The target is an SRPBCC domain-containing protein from Streptomycetaceae.

Target sequence: MTKPLRYTVTIAASPKQVWDTLTTSEGTKATLFGCLIESSFAVGSRVDFVGYGPDGERIVQVYGDIEVFDPLKEFTYVQHPGAAHNEKHAETSCRMAHRLTPRGDSTELELTVDQWSDGNPAYEHAASSYPESDYLKGIKAQAETLAS

Starting minibinder: MNVEEVEEYLDELIELLEEADEDEKQAIFYVDYKIRKLIKKLKDSSKPLDEFVKEMKEVFNIIFAIFGSFNKKDLKRFKEIIKEFKKELKENFE

The two are predicted to dock like this:
């Protein structure tokens, strides 16, 4: 049985600057392997993280089903690998819950990754490096760039 | 495509990863993209090689299943995986 993985980081930036890092393509390009973010951000709608190959082919690298979109407070989606990466992408998932709490001039960001699908290979990879998260470090760096 | 052409393709992937530095997020996408193109080429011409390269890709899929699990050592691991598969290719397919 998998366990929830919980990460926290304090970011010297406003909640809006952290939020923009999570929800705009400028932010996701810096933090998610150059991917653009594409979504209406409606609860129940899809969010796509899109990359492009050297010859311009559009590839949905990862997609999510949005459960929470509460501006400046919470962005939560059930994440799947893109179809190009996994034939069983629809059955392979985990929930990514980003929660922001103001802390004076800083923002505390909490990421909880849970509700792992059965046999999801990403769990052992993520658990082996826990509590390290280059994703959270990247978000911190990008948001602080926006603040400076 | 034959074994020699696949081996050359794997060499190109290794070179791409060796030229990347610590901030090489895009190199991983380019390697993944090239592997998917190789699988497509092999599907129509050589089922045993197609199956072999698909096994290698499944090892990479772990990272694309969750963006938050990526770390700097994954690039080195990708190089090692490709080199091991290149060795297996020579041993199994001549």
């Amino acid at each position: 049985m998998t366990k929830p993985l919980r990460y926290t980081v304090t970011i010297a930036a406003s909640p809006k600057q952290v939020w923009d890092t999570l929800t705009t393509s400028e932010g996701t390009k810096a933090t998610l392997f150059g991917c653009l973010i594409e979504s209406s951000f409606a609860v129940g709608s899809r969010v796509d993280f899109v990359g492009y190959g050297p010859d311009g082919e559009r590839i949905v690298q990862v997609y999510g089903d949005i459960e929470v979109f509460d501006p400046l407070k919470e962005f939560t989606y059930v994440q799947h690998p893109g179809a190009a990466h996994n034939e069983k992408h629809a059955e392979t998932s985990c929930r990514m819950a980003h929660r922001l709490t103001p802390r004076g001039d800083s923002t505390e960001l909490e990421l909880t990754v849970d509700q792992w699908s059965d046999g999801n290979p990403a769990y052992e990879h993520a658990a082996s490096s826990y509590p390290e998260s280059d994703y959270l470090k990247g978000i911190k760096a990008q948001a602080e760039t926006l603040a400076s | 495509m034959n074994v020699e052409e696949v081996e050359e393709y794997l060499d190109e992937l290794i070179e791409l990863l060796e030229e990347a530095d610590e901030d090489e997020k895009q190199a991983i996408f380019y390697v993944d993209y090239k592997i998917r193109k190789l699988i497509k080429k092999l599907k129509d011409s050589s089922k045993p090689l197609d199956e072999f390269v698909k096994e290698m890709k499944e090892v990479f899929n772990i990272i694309f299943a969750i963006f938050g699990s990526f770390n700097k050592k994954d690039l080195k691991r990708f190089k090692e995986i490709i080199k091991e598969f290149k060795k297996e290719l020579k041993e199994n397919f001549e």

Nothing here rests on binding measurements; every structure and effect is a prediction.

## Mutant 1: positions 36, 37 and 61

Problem: What do Arg36 to Asn and Lys37 to Thr in binder helix 2, plus Asn61 to Gln in helix 3, accomplish?

Solution: Predicted binding is essentially unchanged, so the starting design remains the template. Asn36 gains a hydrogen bond to the target's Ala84 backbone, perhaps offsetting the lost links from position 37 to target Glu57 and from 61 to target His85.

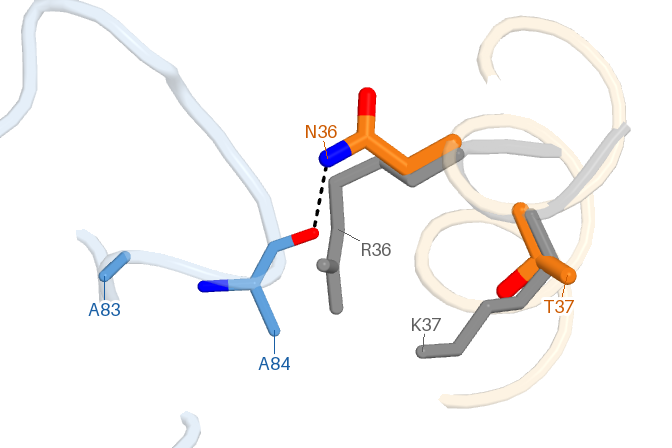
Arg36 to Asn and Lys37 to Thr near target Ala83 and Ala84, old binder overlaid on the new pose, with old side chains gray, new ones orange and target residues blue. These views use one predicted model apiece and draw its polar contacts as dashes; some don't hold up in repeat predictions, and the text doesn't count them.

## Mutant 2: positions 25, 30 and 57

Problem: How do Lys25 to His, Tyr30 to Arg and Lys57 to Arg, in helices 2 and 3, fare?

Solution: They are computed to be unfavorable and are dropped. The original residues meet target Phe33, Pro54 and His85, respectively, but the mutant cannot be placed reliably enough to assign blame.

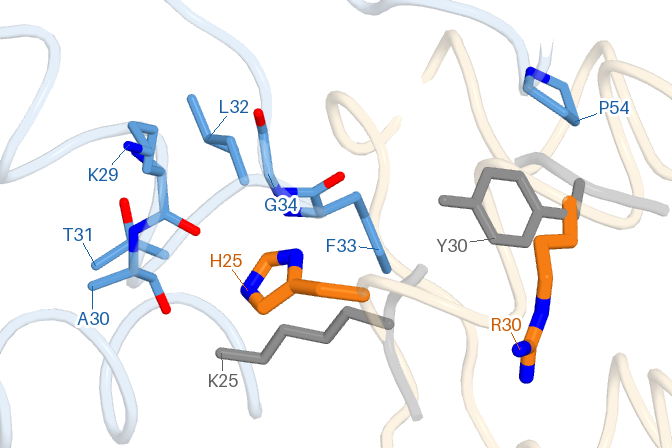
Lys25 to His and Tyr30 to Arg, overlaid on the earlier pose near target Phe33 and Pro54.

## Mutant 3: position 62

Problem: Does Ile62 to Pro suit helix 3?

Solution: This mutant is a better predicted binder and becomes the template. Proline lies against target Pro121 and His125 just as isoleucine does, so contacts do not explain the gain. Its rigid ring may shape the end of the helix.

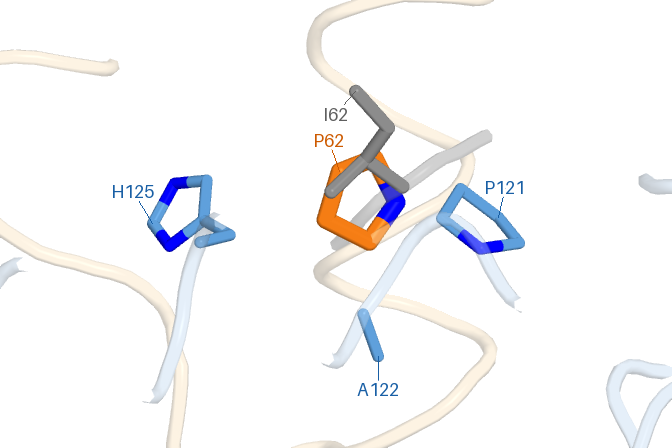
Ile62 to Pro beside target Pro121, Ala122 and His125.

## Mutant 4: positions 32, 36 and 54

Problem: What follows from Asp32 to Ser and Arg36 to Tyr in helix 2, with Lys54 to Arg in helix 3?

Solution: The set is expected to reduce affinity and is discarded. Tyr36 adds contact with target Ala84, while Ser32 only grazes target His85 and Arg54 finds no partner. The binder's Ala65 loses a backbone hydrogen bond to target Gln79, a possible cost.

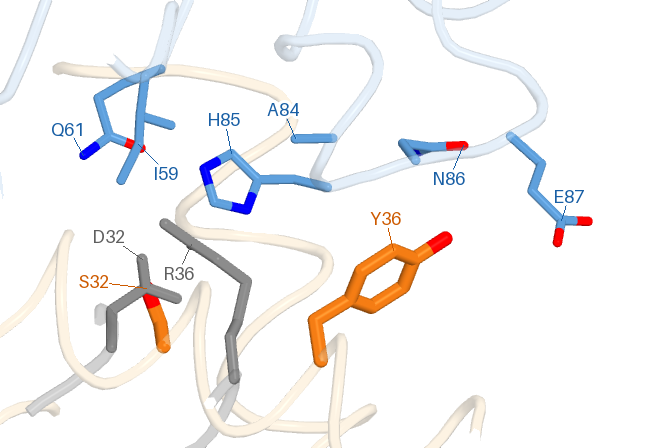
Arg36 to Tyr and Asp32 to Ser near target Ala84 and His85.

## Mutant 5: positions 33, 62 and 64

Problem: What about Tyr33 to His in helix 2, with Pro62 to Ala and Phe64 to Arg in helix 3?

Solution: This is a far poorer predicted binder, with no dependable pose, and the template stands. Tyr33 had contacted target Glu57 and Ile59, and Phe64 target Gln61, Val62 and His85. Putting a charge in that partly nonpolar spot may contribute.

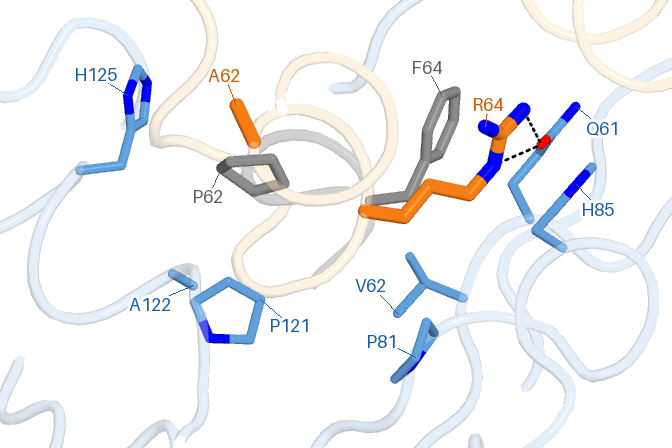
Phe64 to Arg and Pro62 to Ala near target Val62, His85 and Pro121.

## Mutant 6: positions 66, 68 and 71

Problem: How does the loop after helix 3 respond to Ile66 to Asn, Gly68 to Pro and Asn71 to Lys?

Solution: The trio is predicted to improve binding and joins the template. Asn66 keeps isoleucine's contact with target Trp116 and adds a hydrogen bond to Gln79. Two loosely engaged positions also find partners: Pro68 rests on target Met96 and Tyr135, and Lys71 hydrogen-bonds to target His125 and Ser128. Proline may stiffen the loop too, though the credit is shared.

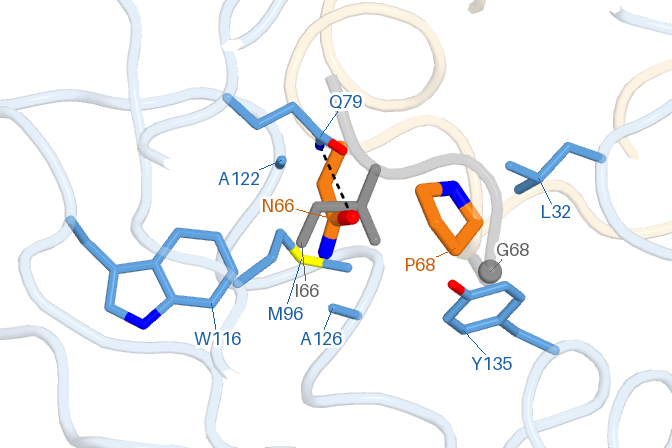
Ile66 to Asn and Gly68 to Pro among target Gln79, Met96, Trp116 and Tyr135.

## Mutant 7: positions 26, 64 and 70

Problem: What comes of Gln26 to Lys in helix 2, Phe64 to Leu in helix 3 and Phe70 to Ile in the loop?

Solution: Affinity is expected to fall sharply, and none is kept. No trustworthy pose emerges. The mutant gives up Gln26, which hydrogen-bonds to the target backbone at Phe33 and Gly34, and the rings that meet target His85 and Phe33.

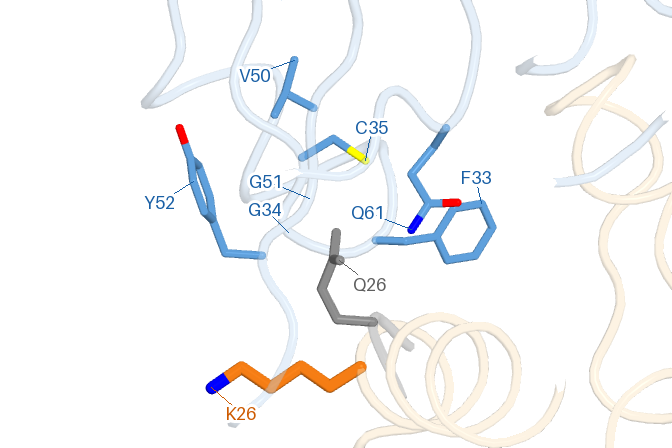
Gln26 to Lys beside target Phe33 and Gly34.

## Mutant 8: positions 29, 57 and 65

Problem: Do Phe29 to Leu in helix 2, and Lys57 to Gln and Ala65 to Leu in helix 3, help?

Solution: They are predicted to impair binding severely, leaving the pose uncertain and the template unchanged. Phe29 had touched target Phe33 and Gln61. Glutamine cannot reproduce Lys57's salt bridge to target Glu87, and leucine may be too bulky where Ala65 meets target Pro121 and Ala122.

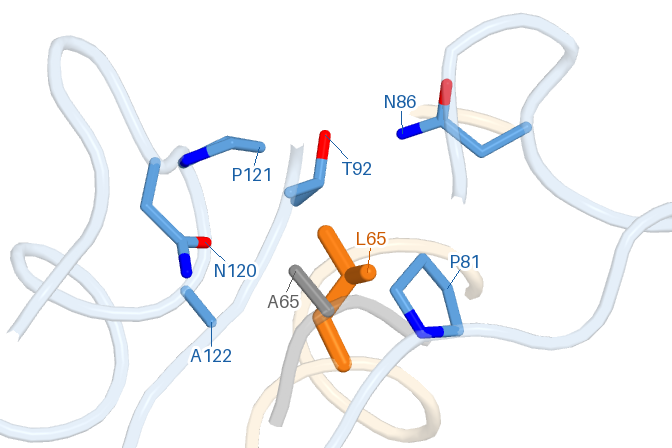
Ala65 to Leu near target Pro121 and Ala122.

## Mutant 9: position 32

Problem: What does Asp32 to Ser do alone in helix 2?

Solution: It is computed to be unfavorable, so aspartate stays. Asp32 now presses against target His85 and hydrogen-bonds to it; the shorter, neutral serine hardly reaches that ring.

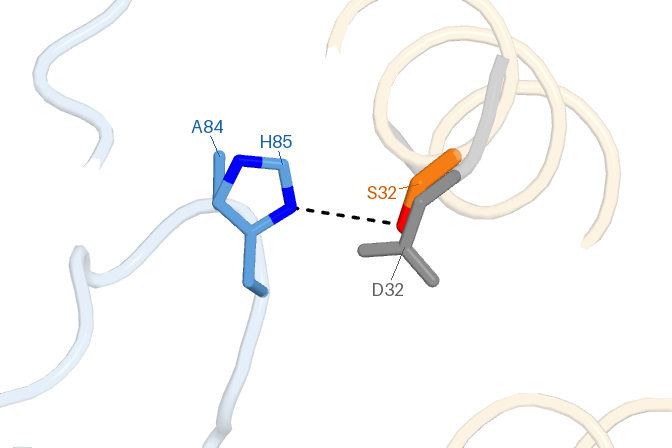
Asp32 to Ser beside target Ala84 and His85.

## Mutant 10: position 67

Problem: Can the loop take Phe67 to Ile?

Solution: On this template the replacement is computed to be strongly unfavorable and is rejected. Phenylalanine fills a hydrophobic pocket of target Leu32, Phe33, Cys35, Phe49 and Val62. Isoleucine merely brushes target Gln79, apparently leaving the pocket unfilled.

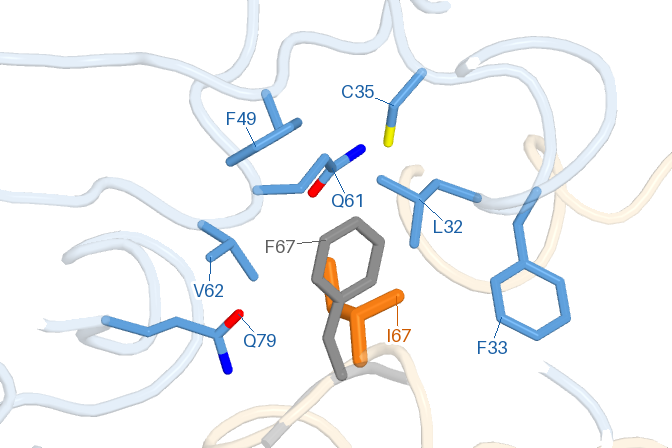
Phe67 to Ile near target Leu32, Phe33, Cys35, Phe49, Val62 and Gln79.

## Mutant 11: positions 67, 69 and 70

Problem: What if Phe67 to Ile accompanies Ser69 to Ala and Phe70 to Ile in the loop?

Solution: The combination is expected to enhance affinity and becomes the template. Ile67 now reaches target Phe33, Val62 and His85. Ala69 gives up serine's hydrogen bonds to target His125 but adds contact with Tyr130, while Ile70 stays on target Phe33. Smaller neighbors may let the loop settle differently, accommodating an isoleucine that fares badly alone.

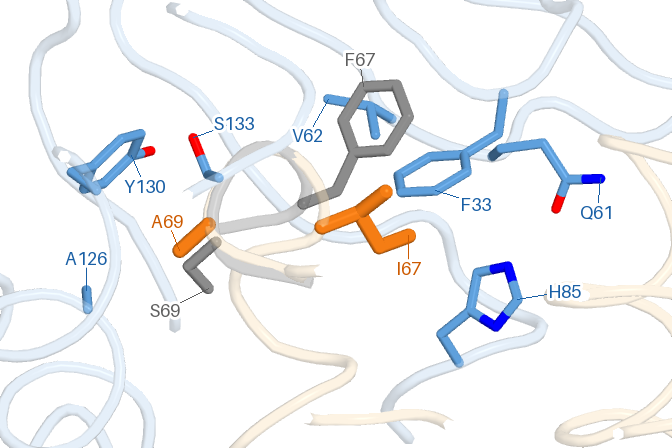
Phe67 to Ile and Ser69 to Ala among target Phe33, Val62, His85, Ala126 and Tyr130.

## Mutant 12: positions 66, 69 and 73

Problem: How do Asn66 to Gln and Ala69 to Ser in the loop fare with Lys73 to Arg in helix 4?

Solution: The result is a much poorer predicted binder and is set aside. The binder shifts, position 66 loses its hydrogen bond to target Tyr130, and 69 leaves target Ala126 and Tyr130. Arg73 makes no lasting contact. The loop's fit seems sensitive to small changes.

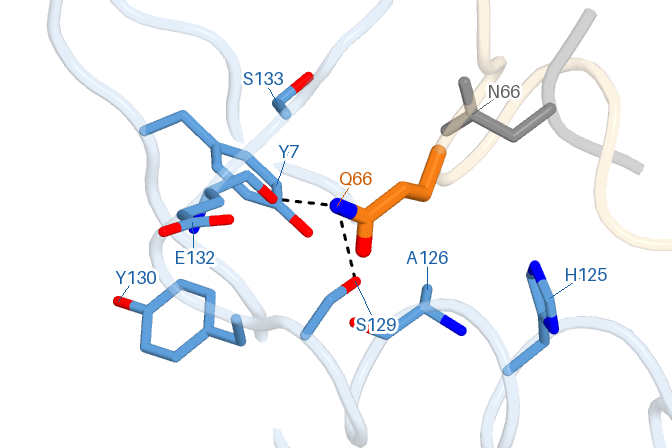
Asn66 to Gln near target Ala126 and Tyr130, old binder overlaid on the new pose.

## Mutant 13: position 29

Problem: Does Phe29 to Ile suit helix 2?

Solution: It is predicted to impair binding and is not retained. Isoleucine still meets target Phe33, Cys35 and Gln61 but trades His85 for Gly51. The binder's Arg36 and Ile67 also lose contacts with His85, which may explain the decline.

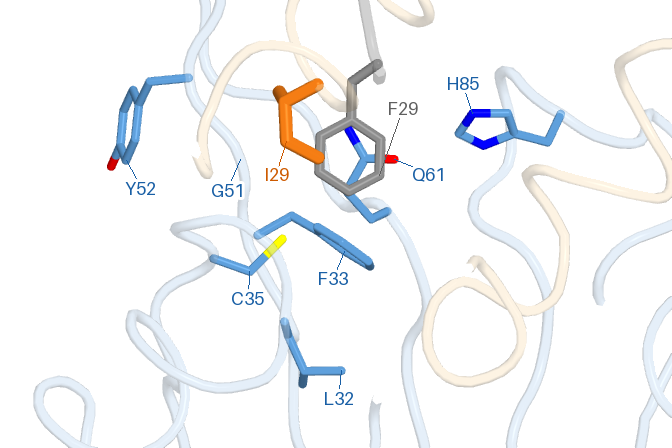
Phe29 to Ile among target Phe33, Cys35, Gly51, Gln61 and His85.

## Mutant 14: positions 29 and 54

Problem: What about Phe29 to Leu in helix 2 with Lys54 to Arg in helix 3?

Solution: The pair is computed to be favorable and enters the template. Unlike isoleucine, leucine keeps target His85 along with Phe33 and Gln61. Arg54 forms a salt bridge to target Glu87, where lysine had no steady partner. Both appeared in earlier rejected sets, and neither is isolated here.

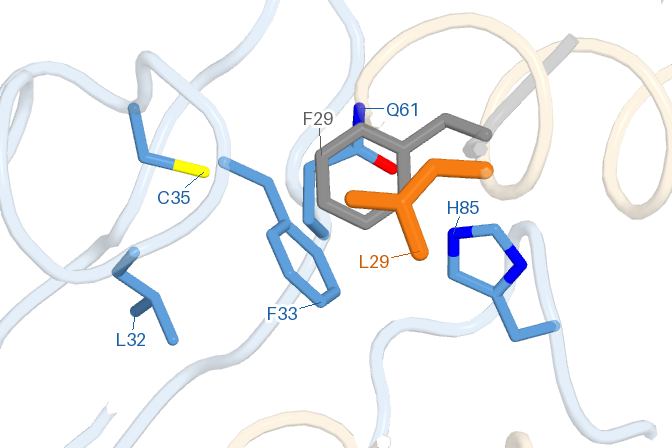
Phe29 to Leu beside target Phe33, Gln61 and His85.

## Mutant 15: position 34

Problem: Does Lys34 to Met matter in helix 2?

Solution: It is expected to reduce affinity greatly, so lysine stays. Neither residue holds the target, leaving no direct explanation, although the binder's Asn66 and Pro68 both lose target Tyr130.

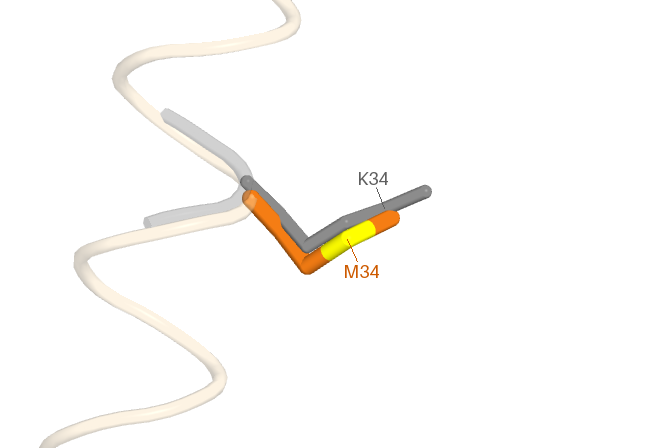
Lys34 to Met, with no target residue close enough to draw.

## Mutant 16: positions 25, 26 and 39

Problem: How does helix 2 take Lys25 to Leu, Gln26 to Lys and Ile39 to Lys?

Solution: This mutant is a poorer predicted binder, and the template holds. Leu25 keeps target Phe33 but loses the salt bridge to Asp134, and position 26 leaves target Gly34. Lys39 pairs with target Glu87 as Arg54 lets go, seemingly just an exchange.

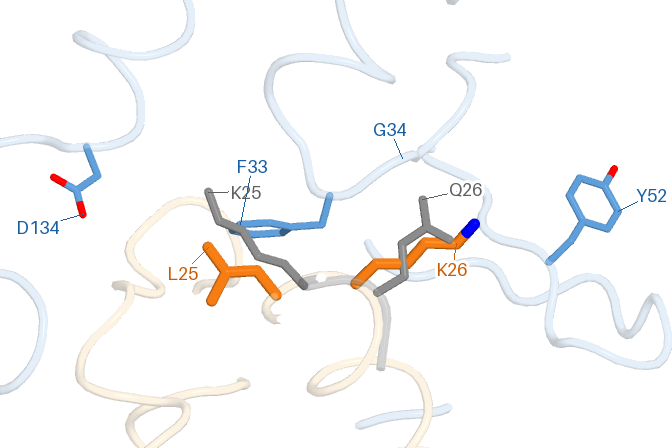
Lys25 to Leu and Gln26 to Lys near target Phe33, Gly34 and Asp134.

## Mutant 17: position 32

Problem: What does Asp32 to Ser do in helix 2 of the present template?

Solution: It is predicted to impair binding greatly and is dropped. Serine loses target His85 entirely, as does the binder's Leu29, suggesting that Asp32 helps organize the contacts around that histidine.

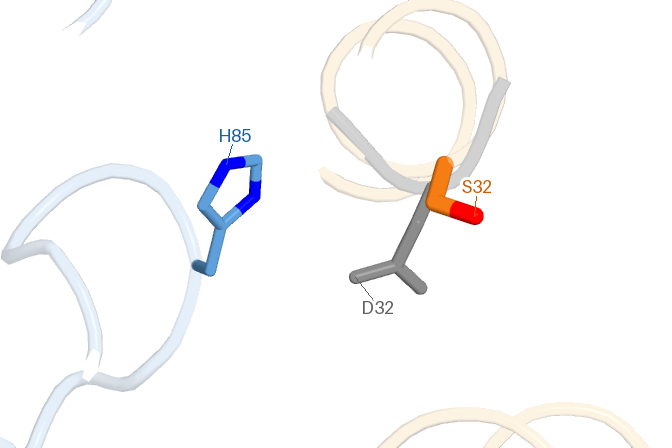
Asp32 to Ser beside target His85.

## What the target wants

Mutant 14 is the best design overall, a far better predicted binder than the start, with a confidently modelled interface. It carries Leu29, Arg54, Pro62, Asn66, Ile67, Pro68, Ala69, Ile70 and Lys71.

Final sequence: MNVEEVEEYLDELIELLEEADEDEKQAILYVDYKIRKLIKKLKDSSKPLDEFVREMKEVFNPIFANIPAIKKKDLKRFKEIIKEFKKELKENFE

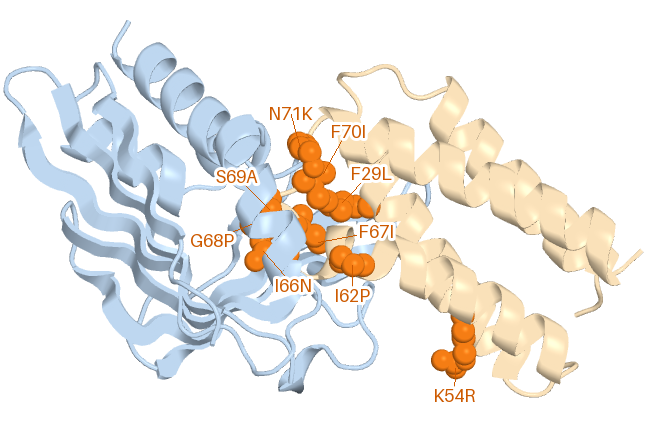
The final complex, target pale blue and binder pale orange, with side chains that differ from the start as orange spheres.

The predictions favor nonpolar side chains around target Phe33, supplied by binder Leu29, Ile67 and Ile70, and an aspartate at 32 to hold target His85. They favor proline at 62 and a compact loop, with Asn66, Pro68 and Ala69 meeting target Tyr130. Around this core, the preferred design pairs Lys25 with target Asp134, Arg54 with target Glu87, Tyr30 and Tyr33 with target Glu57, and Lys71 with target His125, though these residues are not tested singly.

The predictions argue against serine at 32, isoleucine at 29, methionine at 34, and isoleucine at 67 without the accompanying loop replacements. More tentatively, they discourage a bulky residue at 65 and replacing Gln26 or Phe64.